Recognition of an excisionase family protein by an antibody Fv

A surface that mixes hydrocarbon, charge and exposed backbone poses a chemical problem: a partner must cover the nonpolar groups while replacing the water it strips from the polar ones. The target here, an excisionase family DNA-binding protein from Hyphomicrobiales, presented such a surface, with helices lying beside strands joined by an arginine-rich turn.

The target sequence was: MIQPRETVDVAAAPVLLHPIPNAAKILGVGRSTLYSLLDEGKLRSVYIGRRRLVPDAELKAFLARLSA

The starting antibody Fv was: VH: QVQLVQSGGEVKKPGASVKVSCKASGYTSTNYLMSWVRQAPGQGLEWMGWILNVYDITNYEQKFQGRVTMTTDTSTGTAYMELRSLTSDDTAVYYCARNDVTLGGKRQKEIKEVWGQGTTVTVSS VL: DIQLTQSPDSLAVSLGERATINCKSSQSLYDDFDDDNILAWYQQKPGQPPKLLIYWASTRASGVPDRFSGSGSGTDFTLTISSLQAEDVAVYYCQQTYNLTWTFGGGTKVDIK

Predicted complex (target, then binder):
Amino acid sequence: MIQPRETVDVAAAPVLLHPIPNAAKILGVGRSTLYSLLDEGKLRSVYIGRRRLVPDAELKAFLARLSA
Amino acid sequence: QVQLVQSGGEVKKPGASVKVSCKASGYTSTNYLMSWVRQAPGQGLEWMGWILNVYDITNYEQKFQGRVTMTTDTSTGTAYMELRSLTSDDTAVYYCARNDVTLGGKRQKEIKEVWGQGTTVTVSS
Amino acid sequence: DIQLTQSPDSLAVSLGERATINCKSSQSLYDDFDDDNILAWYQQKPGQPPKLLIYWASTRASGVPDRFSGSGSGTDFTLTISSLQAEDVAVYYCQQTYNLTWTFGGGTKVDIK
């Protein structure tokens, strides 16, 4: 089970949009697991130009689904 | 042909607010990142922040936190930047710049960044 | 915070000669997931908005002439105009978006000698 990382303080660092490496770090998963989640649509992402990013709300929603 | 058309220039007194509009035309896509950049006379480019309309996410440059609000109106294709508590240091040309956003993991085949023509804001007593 | 330092502040180059502009970042702009450097170059002429020339260090934007090229990686980047034309008189800015904020360099004014 993936647990949220409380070391990312939204109030102190209001990062609402994450590069792929940061999203993997927050979820505590490896690169291949993260790409599986993205490719399967279990974790939503956006492209700005060619750069793929994960909205923080999607990370939080994903984690909430795991604890349900 | 796609373009961004900004509202006309404004003259403001210190302490007032200004709200600059940036209207997109010729676009078929509705999801975007709108960045706001200003340039004081004879100076370089200064980023103020951006808004990602699809998640209503804003990211403001630290010096503008608390003074700036960026919003979008998807029904009109218009983005807005409001800067409050103006001083003479806020005299500048204000630009909007749009980058299209793709949802669901689909990558754009062409990348095009479009800039508005600029809006001159003059703050004088 | 990521700072970008451009050099020189200005340069004058004869028509048809090479112009070289440098940009140094206070930290690496290399994204090892995509193997890309998240640095762009802009051209700005008087009274006009900036125009994107190069993104991801070395990729020319659509419609940008071949005489413009970008190179470098990590912290050190270069814009080269291989044969300066009259219409290339402008101020050039480097820009990073690595940390999702936008930082511009101070600009380099290019003139004809």
């Amino acid at each position: 089970m993936i647990q949220p990382r409380e070391t990312v303080d939204v109030a102190a660092a209001p990062v609402l949009l994450h590069p792929i490496p940061n999203a993997a770090k927050i979820l505590g998963v490896g690169r291949s697991t993260l790409y599986s989640l993205l490719d399967e649509g279990k974790l939503r992402s956006v492209y700005i130009g060619r750069r793929r990013l994960v909205p923080d709300a999607e990370l939080k929603a994903f984690l909430a689904r795991l604890s349900a | 042909q796609v373009q961004l058309v900004q509202s006309g220039g404004e003259v403001k007194k210190p302490g007032a607010s200004v709200k600059v509009s940036c209207k997109a035309s010729g676009y078929t896509s509705t999801n975007y990142l709108m960045s706001w950049v200003r340039q004081a006379p004879g100076q370089g480019l200064e980023w103020m922040g951006w808004i990602l309309n699809v998640y209503d996410i804003t990211n403001y440059e630290q010096k503008f936190q608390g003074r700036v609000t960026m919003t979008t109106d998807t029904s009109t294709g218009t983005a807005y930047m409001e800067l409050r508590s103006l001083t003479s240091d806020d005299t500048a040309v204000y630009y909007c710049a749009r980058n299209d956003v793709t949802l669901g993991g689909k990558r754009q085949k062409e990348i095009k960044e479009v800039w508005g023509q600029g809006t001159t804001v003059t703050v004088s007593s | 915070d990521i700072q970008l330092t451009q050099s020189p502040d200005s340069l004058a180059v004869s028509l048809g000669e090479r112009a070289t502009i440098n940009c140094k970042s206070s930290q690496s702009l290399y994204d090892d997931f995509d193997d890309d450097n998240i640095l762009a170059w802009y051209q700005q002429k008087p009274g006009q908005p900036p125009k994107l020339l190069i993104y991801w260090a070395s990729t020319r934007a659509s419609g940008v002439p071949d005489r413009f090229s970008g190179s470098g990686s990590g912290t050190d980047f270069t814009l080269t105009i291989s044969s300066l034309q009259a219409e290339d008189v402008a101020v050039y800015y480097c820009q990073q978006t690595y940390n999702l904020t936008w930082t511009f360099g101070g600009g380099t004014k290019v003139d004809i000698k």

Nothing was measured at the bench, and all structures and effects on binding were a model's predictions. Each design applied swaps to the incumbent, the best design up to that point, and was compared with it. Binder residues carry H: or L: for the heavy or light chain, target residues have no prefix, and numbering is sequential along each chain.

The first design, H:Val101→Thr/L:Asp31→Phe/L:Asp32→Gly, was computed to be unfavorable. In CDR-H3, H:Val101 had rested against Val46, whereas the similarly shaped but polar threonine hydrogen-bonded to the Tyr47 backbone. In CDR-L1, the new phenylalanine met Pro21 and Arg51. Lost nonpolar contact or a more flexible glycine-containing loop may have outweighed these gains.

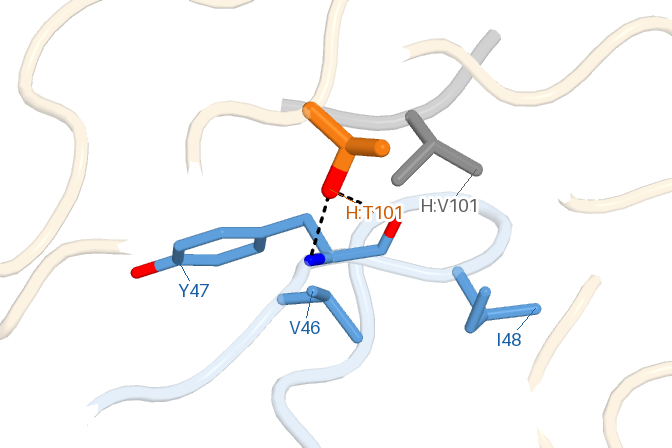
H:Val101→Thr is shown with Val46, Tyr47 and Ile48, the old side chain in gray, the new one in orange and target residues in blue. Each close-up shows one of several predicted models, with close polar atoms joined by dashes; only those that persist from model to model count as bonds in the text.

For H:Tyr55→Glu/H:Ile57→Thr/L:Tyr98→Leu, the computed effect was unfavorable. In CDR-H2, H:Tyr55 had lain against Val46, Pro55 and Glu58, hydrogen-bonding to the last, while H:Ile57 covered Leu16 and Leu17. The variant could not be placed reliably on the target, so its contacts were unknown. A carboxylate near Glu58 and a hydroxyl beside the leucines would both be plausible liabilities.

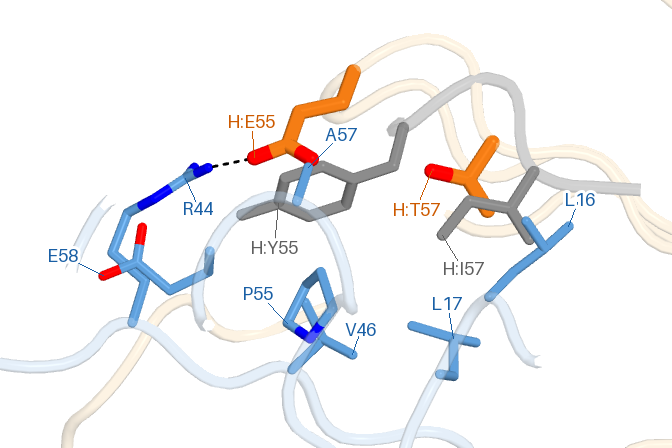
H:Tyr55→Glu/H:Ile57→Thr is shown with Leu16, Leu17, Val46, Pro55 and Glu58.

H:Asn31→Asp/H:Gln108→Ile/L:Phe33→Tyr was computed to be about neutral, and the starting design remained the incumbent. L:Phe33 had sat among the helical residues Ile20, Pro21, Arg31 and Tyr35. Tyrosine kept Ile20 and Tyr35 and added a hydrogen bond to the latter, perhaps an even exchange. The heavy-chain positions had little or no target contact before or after.

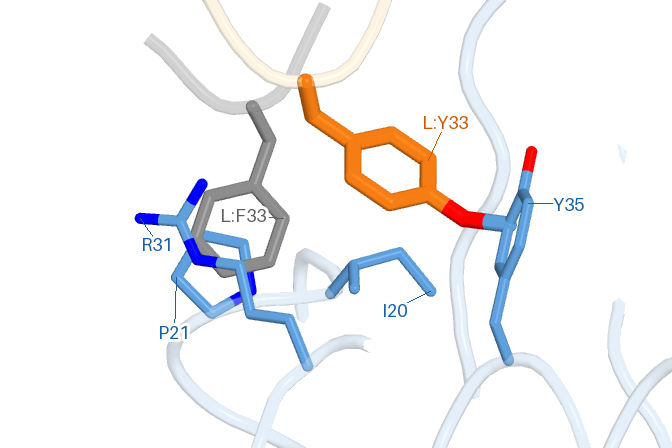
L:Phe33→Tyr is shown with Ile20, Pro21, Arg31 and Tyr35.

The pair H:Lys106→Trp/L:Phe33→Glu was computed to be unfavorable. The tryptophan, like the lysine before it, only grazed the target. L:Glu33 still touched Ile20 and Pro21 and made a backbone hydrogen bond to Tyr35, but no longer nestled against Arg31 or Tyr35. A carboxylate was probably a poor substitute for a ring on this largely nonpolar patch.

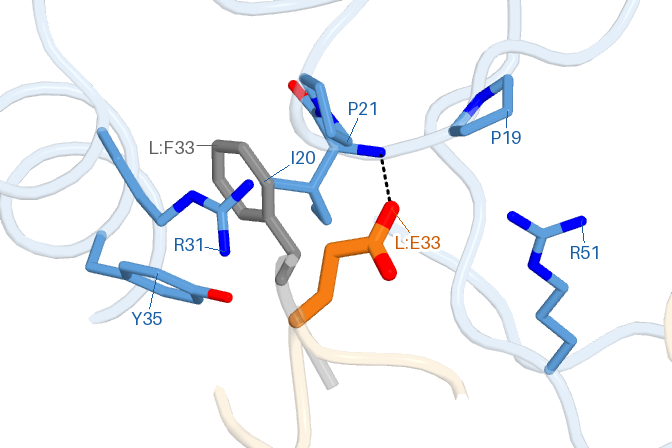
L:Phe33→Glu is shown with Ile20, Pro21, Arg31 and Tyr35.

With L:Phe33→Leu/L:Tyr98→Gln, the computed result was unfavorable. Leucine retained Ile20 and reached Arg52 but left Pro21, Arg31 and Tyr35. In CDR-L3, glutamine preserved the backbone hydrogen bond to Arg51 and also leaned against that residue. Reduced coverage of the helices seemed the likelier cost, although the swaps were not separated.

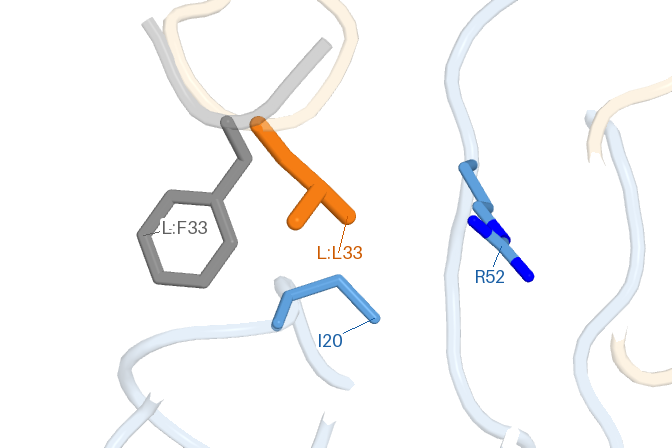
L:Phe33→Leu is shown with Ile20 and Arg52, the old binder superimposed on the new pose.

H:Asn99→Glu/L:Tyr98→Lys was computed to be favorable and became the incumbent. H:Asn99 had made no steady contact, but the longer glutamate reached the Gly49 backbone in the turn, where a carboxylate can accept an amide hydrogen bond. L:Lys98 kept the backbone bond to Arg51 and lay alongside it. Elsewhere, H:Trp50 gained Ile48 and L:Leu100 lost Leu53. Glutamine at L:98 had made the same contacts as lysine in an unfavorable design, which pointed toward the glutamate without isolating it.

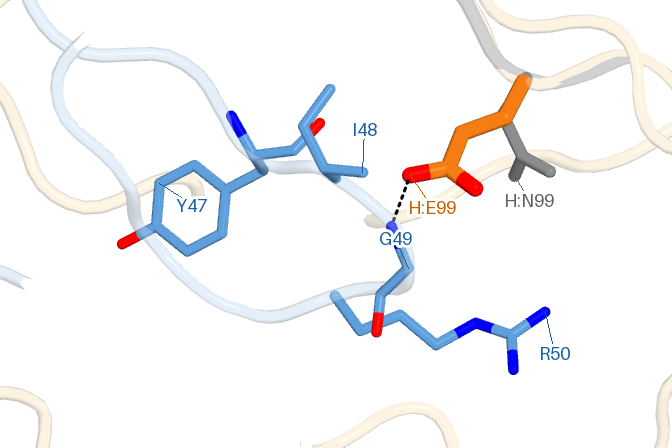
H:Asn99→Glu is shown with Tyr47, Ile48, Gly49 and Arg50, the old binder superimposed on the new pose.

H:Arg107→Gln/L:Phe33→Tyr made essentially no computed difference and was not retained. Where arginine had only brushed the target, glutamine settled against Tyr47 and Arg50 and bonded to the Arg50 backbone. Tyrosine exchanged the ring's contacts with Leu38 and Arg52 for Pro21, keeping Ile20 and Tyr35. The pose shifted, however, and H:Trp50 and H:Leu52 lost Ile48, possibly cancelling the gains.

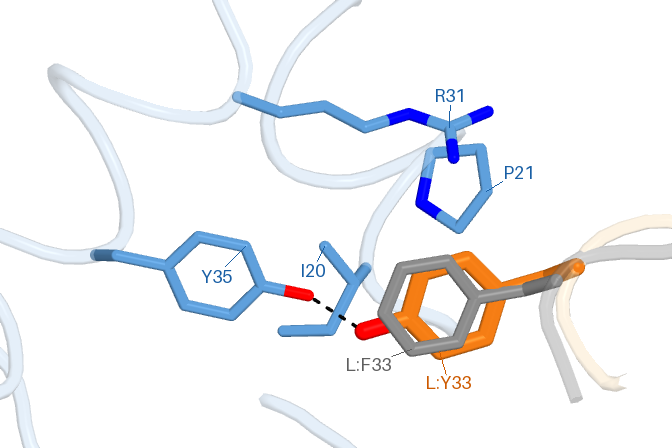
L:Phe33→Tyr is shown with Ile20, Pro21, Arg31 and Tyr35, the old binder superimposed on the new pose.

The swaps L:Asp31→Thr/L:Asp32→Glu/L:Asn99→Gln were computed to be favorable, and all were carried forward. Threonine fitted against Arg51, which aspartate had scarcely reached, and L:Phe33 regained Pro21 while leaving Leu38 and Arg52. Yet L:Glu32 gave up its predecessor's salt bridge and backbone hydrogen bond to Arg31, and L:99 still had no steady contact. Closer packing may have repaid the loss, since exposed salt bridges often contribute little.

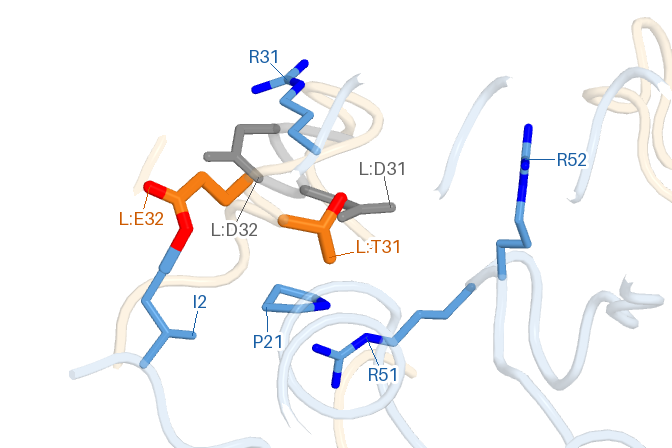
L:Asp31→Thr/L:Asp32→Glu is shown with Pro21, Arg31, Arg51 and Arg52.

L:Glu32→Phe/L:Trp102→Ser was computed to be strongly unfavorable. Although L:Phe32 made a backbone hydrogen bond to Arg31, serine could not replace the indole that had covered Ile48 and Gly49. The bonds from H:Glu99 to Gly49 and from H:Tyr55 to Glu58 also disappeared, suggesting that the tryptophan helped seat both chains on the target.

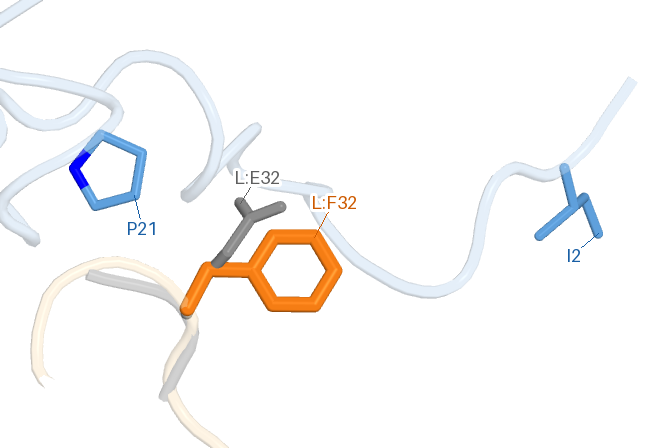
L:Glu32→Phe is shown with Ile2 and Pro21.

For H:Leu103→Ile/L:Thr101→Asp, the computed effect was favorable, and this design became the incumbent. Isoleucine kept leucine's contacts with Arg44 and Val46 and dropped Glu58, while neither residue at L:101 steadily touched the target. The contacts did not explain the gain. A β-branched residue may have suited the extended loop, or added negative charge the basic site.

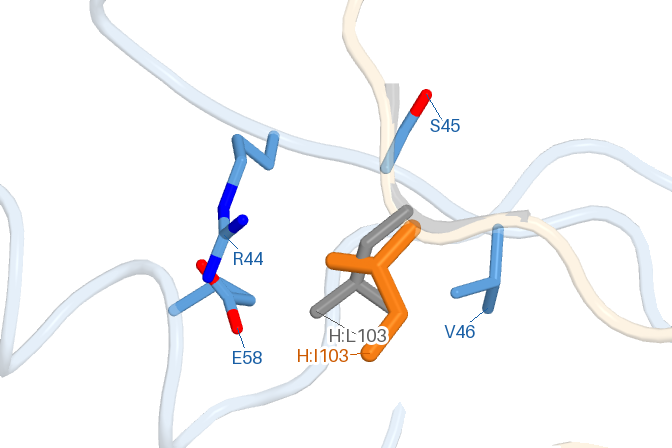
H:Leu103→Ile is shown with Arg44, Ser45, Val46 and Glu58.

H:Tyr55→Ile/H:Ile57→Val was computed to be unfavorable by a wide margin. Tyrosine had spanned Pro55, Ala57 and Glu58 and hydrogen-bonded to that glutamate, whereas isoleucine merely grazed Leu17. Valine, a carbon short of H:Ile57, lost Leu17 and hardly reached Leu16. Nonpolar character alone was apparently insufficient for CDR-H2 without the reach to go with it.

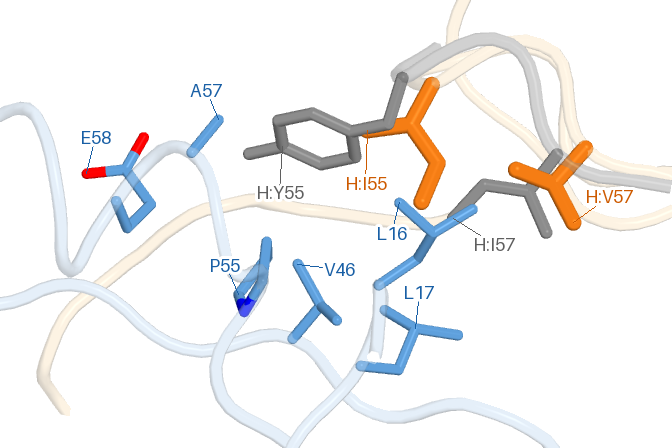
H:Tyr55→Ile/H:Ile57→Val is shown with Leu16, Leu17, Pro55, Ala57 and Glu58.

The computed outcome of H:Ile57→Leu/L:Ala40→Val was strongly unfavorable. Leucine still covered Leu16 and Leu17, and valine pressed closer to Arg50 than alanine had. The losses lay nearby: L:Gln95 no longer bonded to Arg50, H:Leu52 left Ile48, and H:Tyr55 no longer rested against Glu58. Altered branching or extra bulk may have displaced neighbors in a closely fitted interface.

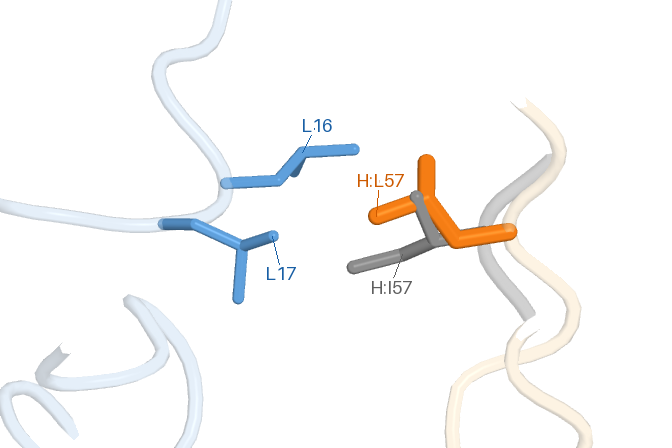
H:Ile57→Leu is shown with Leu16 and Leu17.

L:Phe33→Val/L:Lys98→Arg was computed to be unfavorable. Valine touched Ile20 and Tyr35 but lost Pro21, Arg31 and the position's backbone hydrogen bonds. Arginine preserved the backbone bond to Arg51 while bringing its own positive charge close to that side chain. Either the smaller nonpolar surface or charge repulsion could have accounted for the result.

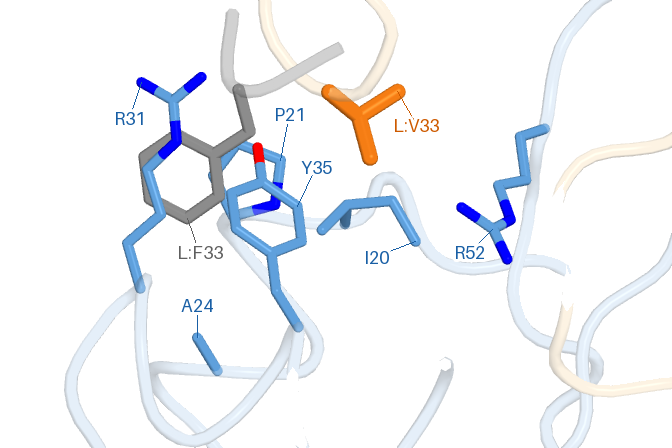
L:Phe33→Val is shown with Ile20, Pro21, Arg31 and Tyr35.

Together, H:Glu99→Gly/L:Thr31→Ser were computed to be highly unfavorable. Glycine removed the hydrogen bond to Gly49, and serine, lacking threonine's methyl group, only skimmed Arg51. L:Ile38 also lost Arg51, and L:Asp34 its salt bridge with Arg52. Trimming these side chains probably loosened the modelled hold on the turn and the following strand.

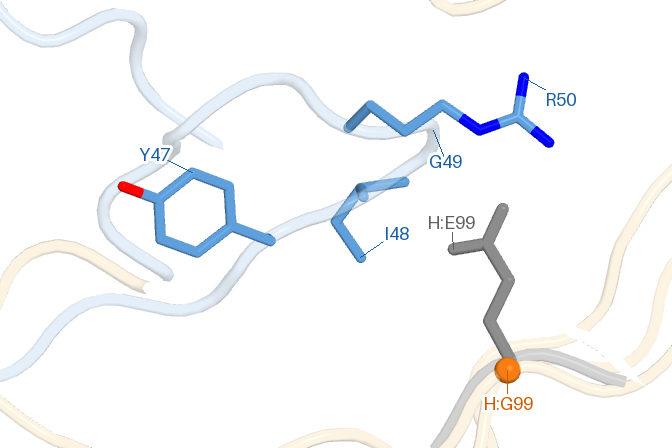
H:Glu99→Gly is shown with Tyr47, Ile48, Gly49 and Arg50.

H:Glu99→Asp/L:Asp34→Val gave an unfavorable computed result. Aspartate conserved the charge but lost the Gly49 bond, presumably because it was a methylene too short. L:Asp34 had hydrogen-bonded to Tyr35 and paired with Arg52, and valine replaced these interactions with nonpolar contact to Ile20. Each swap removed polar contacts, so their shares of the cost remained unresolved.

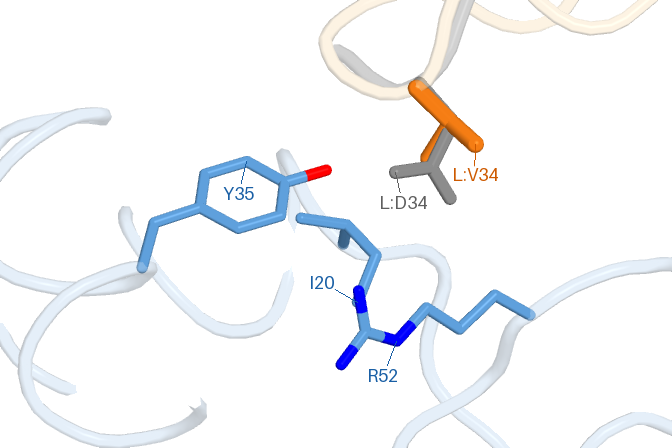
L:Asp34→Val is shown with Ile20, Tyr35 and Arg52.

The design H:Gly104→Ser/H:Arg107→Asn/L:Phe33→Ile was computed to be unfavorable. Serine maintained the backbone pairing with Ser45, and asparagine added hydrogen bonds to Tyr47 and Arg52. Isoleucine touched the same residues as phenylalanine but lost the backbone bond to Arg31, while L:Thr31 left Arg51 and L:Asp34 parted from Arg52. The ring may therefore have helped to position the rest of CDR-L1.

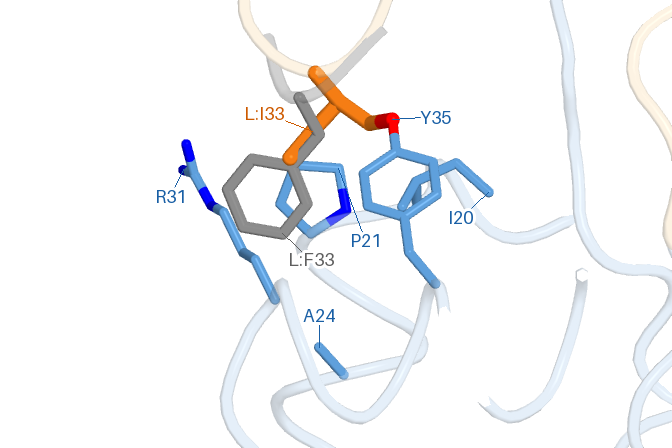
L:Phe33→Ile is shown with Ile20, Pro21, Ala24, Arg31 and Tyr35.

For H:Ile57→Phe/H:Arg107→Gly, the computed effect was strongly unfavorable. Phenylalanine remained on Leu16 and Leu17, but neighboring H:Tyr55 no longer lay against Ala57 and Glu58, as though crowded by the larger side chain. Glycine removed only glancing contacts with Tyr47 and Arg52, though it could also have made CDR-H3 more mobile.

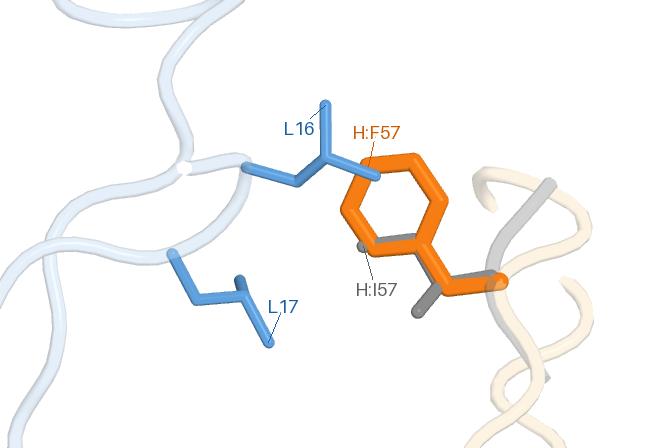
H:Ile57→Phe is shown with Leu16 and Leu17.

H:Glu99→Ile/H:Gly105→Ser/H:Gln108→Gly was computed to be highly unfavorable. Isoleucine offered no side-chain acceptor for Gly49, and the packing and backbone hydrogen bond between H:Gln108 and Tyr47 vanished. H:105 stayed in marginal contact, but adjacent H:Gly104 lost part of its bonding to Ser45. The swaps seemed to unsettle CDR-H3 along the strand and turn.

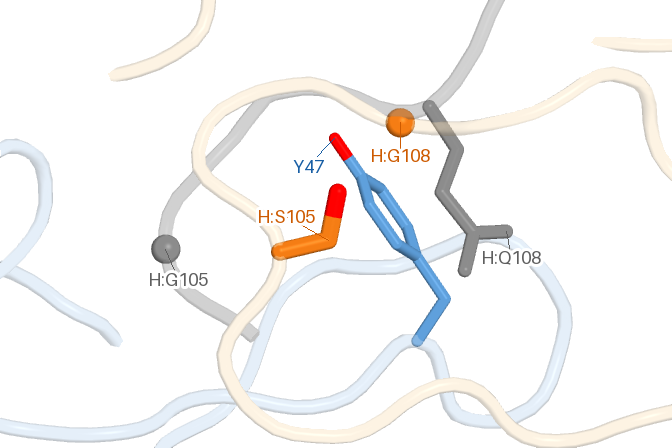
H:Gly105→Ser/H:Gln108→Gly is shown with Tyr47, the old binder superimposed on the new pose.

The best design overall combined H:Asn99→Glu/H:Leu103→Ile with L:Asp31→Thr/L:Asp32→Glu/L:Tyr98→Lys/L:Asn99→Gln/L:Thr101→Asp. It was computed to be far more favorable than the start, and its interface was predicted with confidence.

Its sequence was: VH: QVQLVQSGGEVKKPGASVKVSCKASGYTSTNYLMSWVRQAPGQGLEWMGWILNVYDITNYEQKFQGRVTMTTDTSTGTAYMELRSLTSDDTAVYYCAREDVTIGGKRQKEIKEVWGQGTTVTVSS VL: DIQLTQSPDSLAVSLGERATINCKSSQSLYTEFDDDNILAWYQQKPGQPPKLLIYWASTRASGVPDRFSGSGSGTDFTLTISSLQAEDVAVYYCQQTKQLDWTFGGGTKVDIK

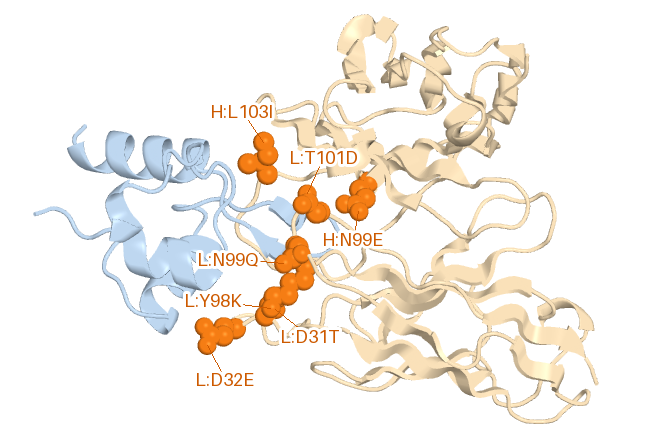
The whole final complex is shown with the target in pale blue, the binder in pale orange and side chains that differ from the start as orange spheres.

Because swaps always came in groups, preferences at single positions remained inferences. Along the target's strands and turn, the predictions favored backbone recognition surrounded by close packing: a glutamate at H:99 long enough to reach Gly49, backbone bonds from H:Gly104 and H:Gln108 to Ser45 and Tyr47, branched nonpolar residues at H:101 and H:103 over Val46, and tryptophan at L:102 over Ile48 and Gly49. Around the arginines, they favored threonine at L:31 and lysine at L:98 beside Arg51, with carboxylates at L:34, L:35 and H:113 paired with Arg52, Arg31 and Arg50, respectively.

On the flanks, the predictions favored phenylalanine or tyrosine at L:33 against Ile20 and Tyr35, tyrosine at H:55 bonded to Glu58, and isoleucine at H:57 on Leu16 and Leu17. They disfavored designs that replaced these rings with aliphatic or acidic side chains, shortened H:99, put arginine at L:98, added bulk at L:40, or changed even the branching of H:57.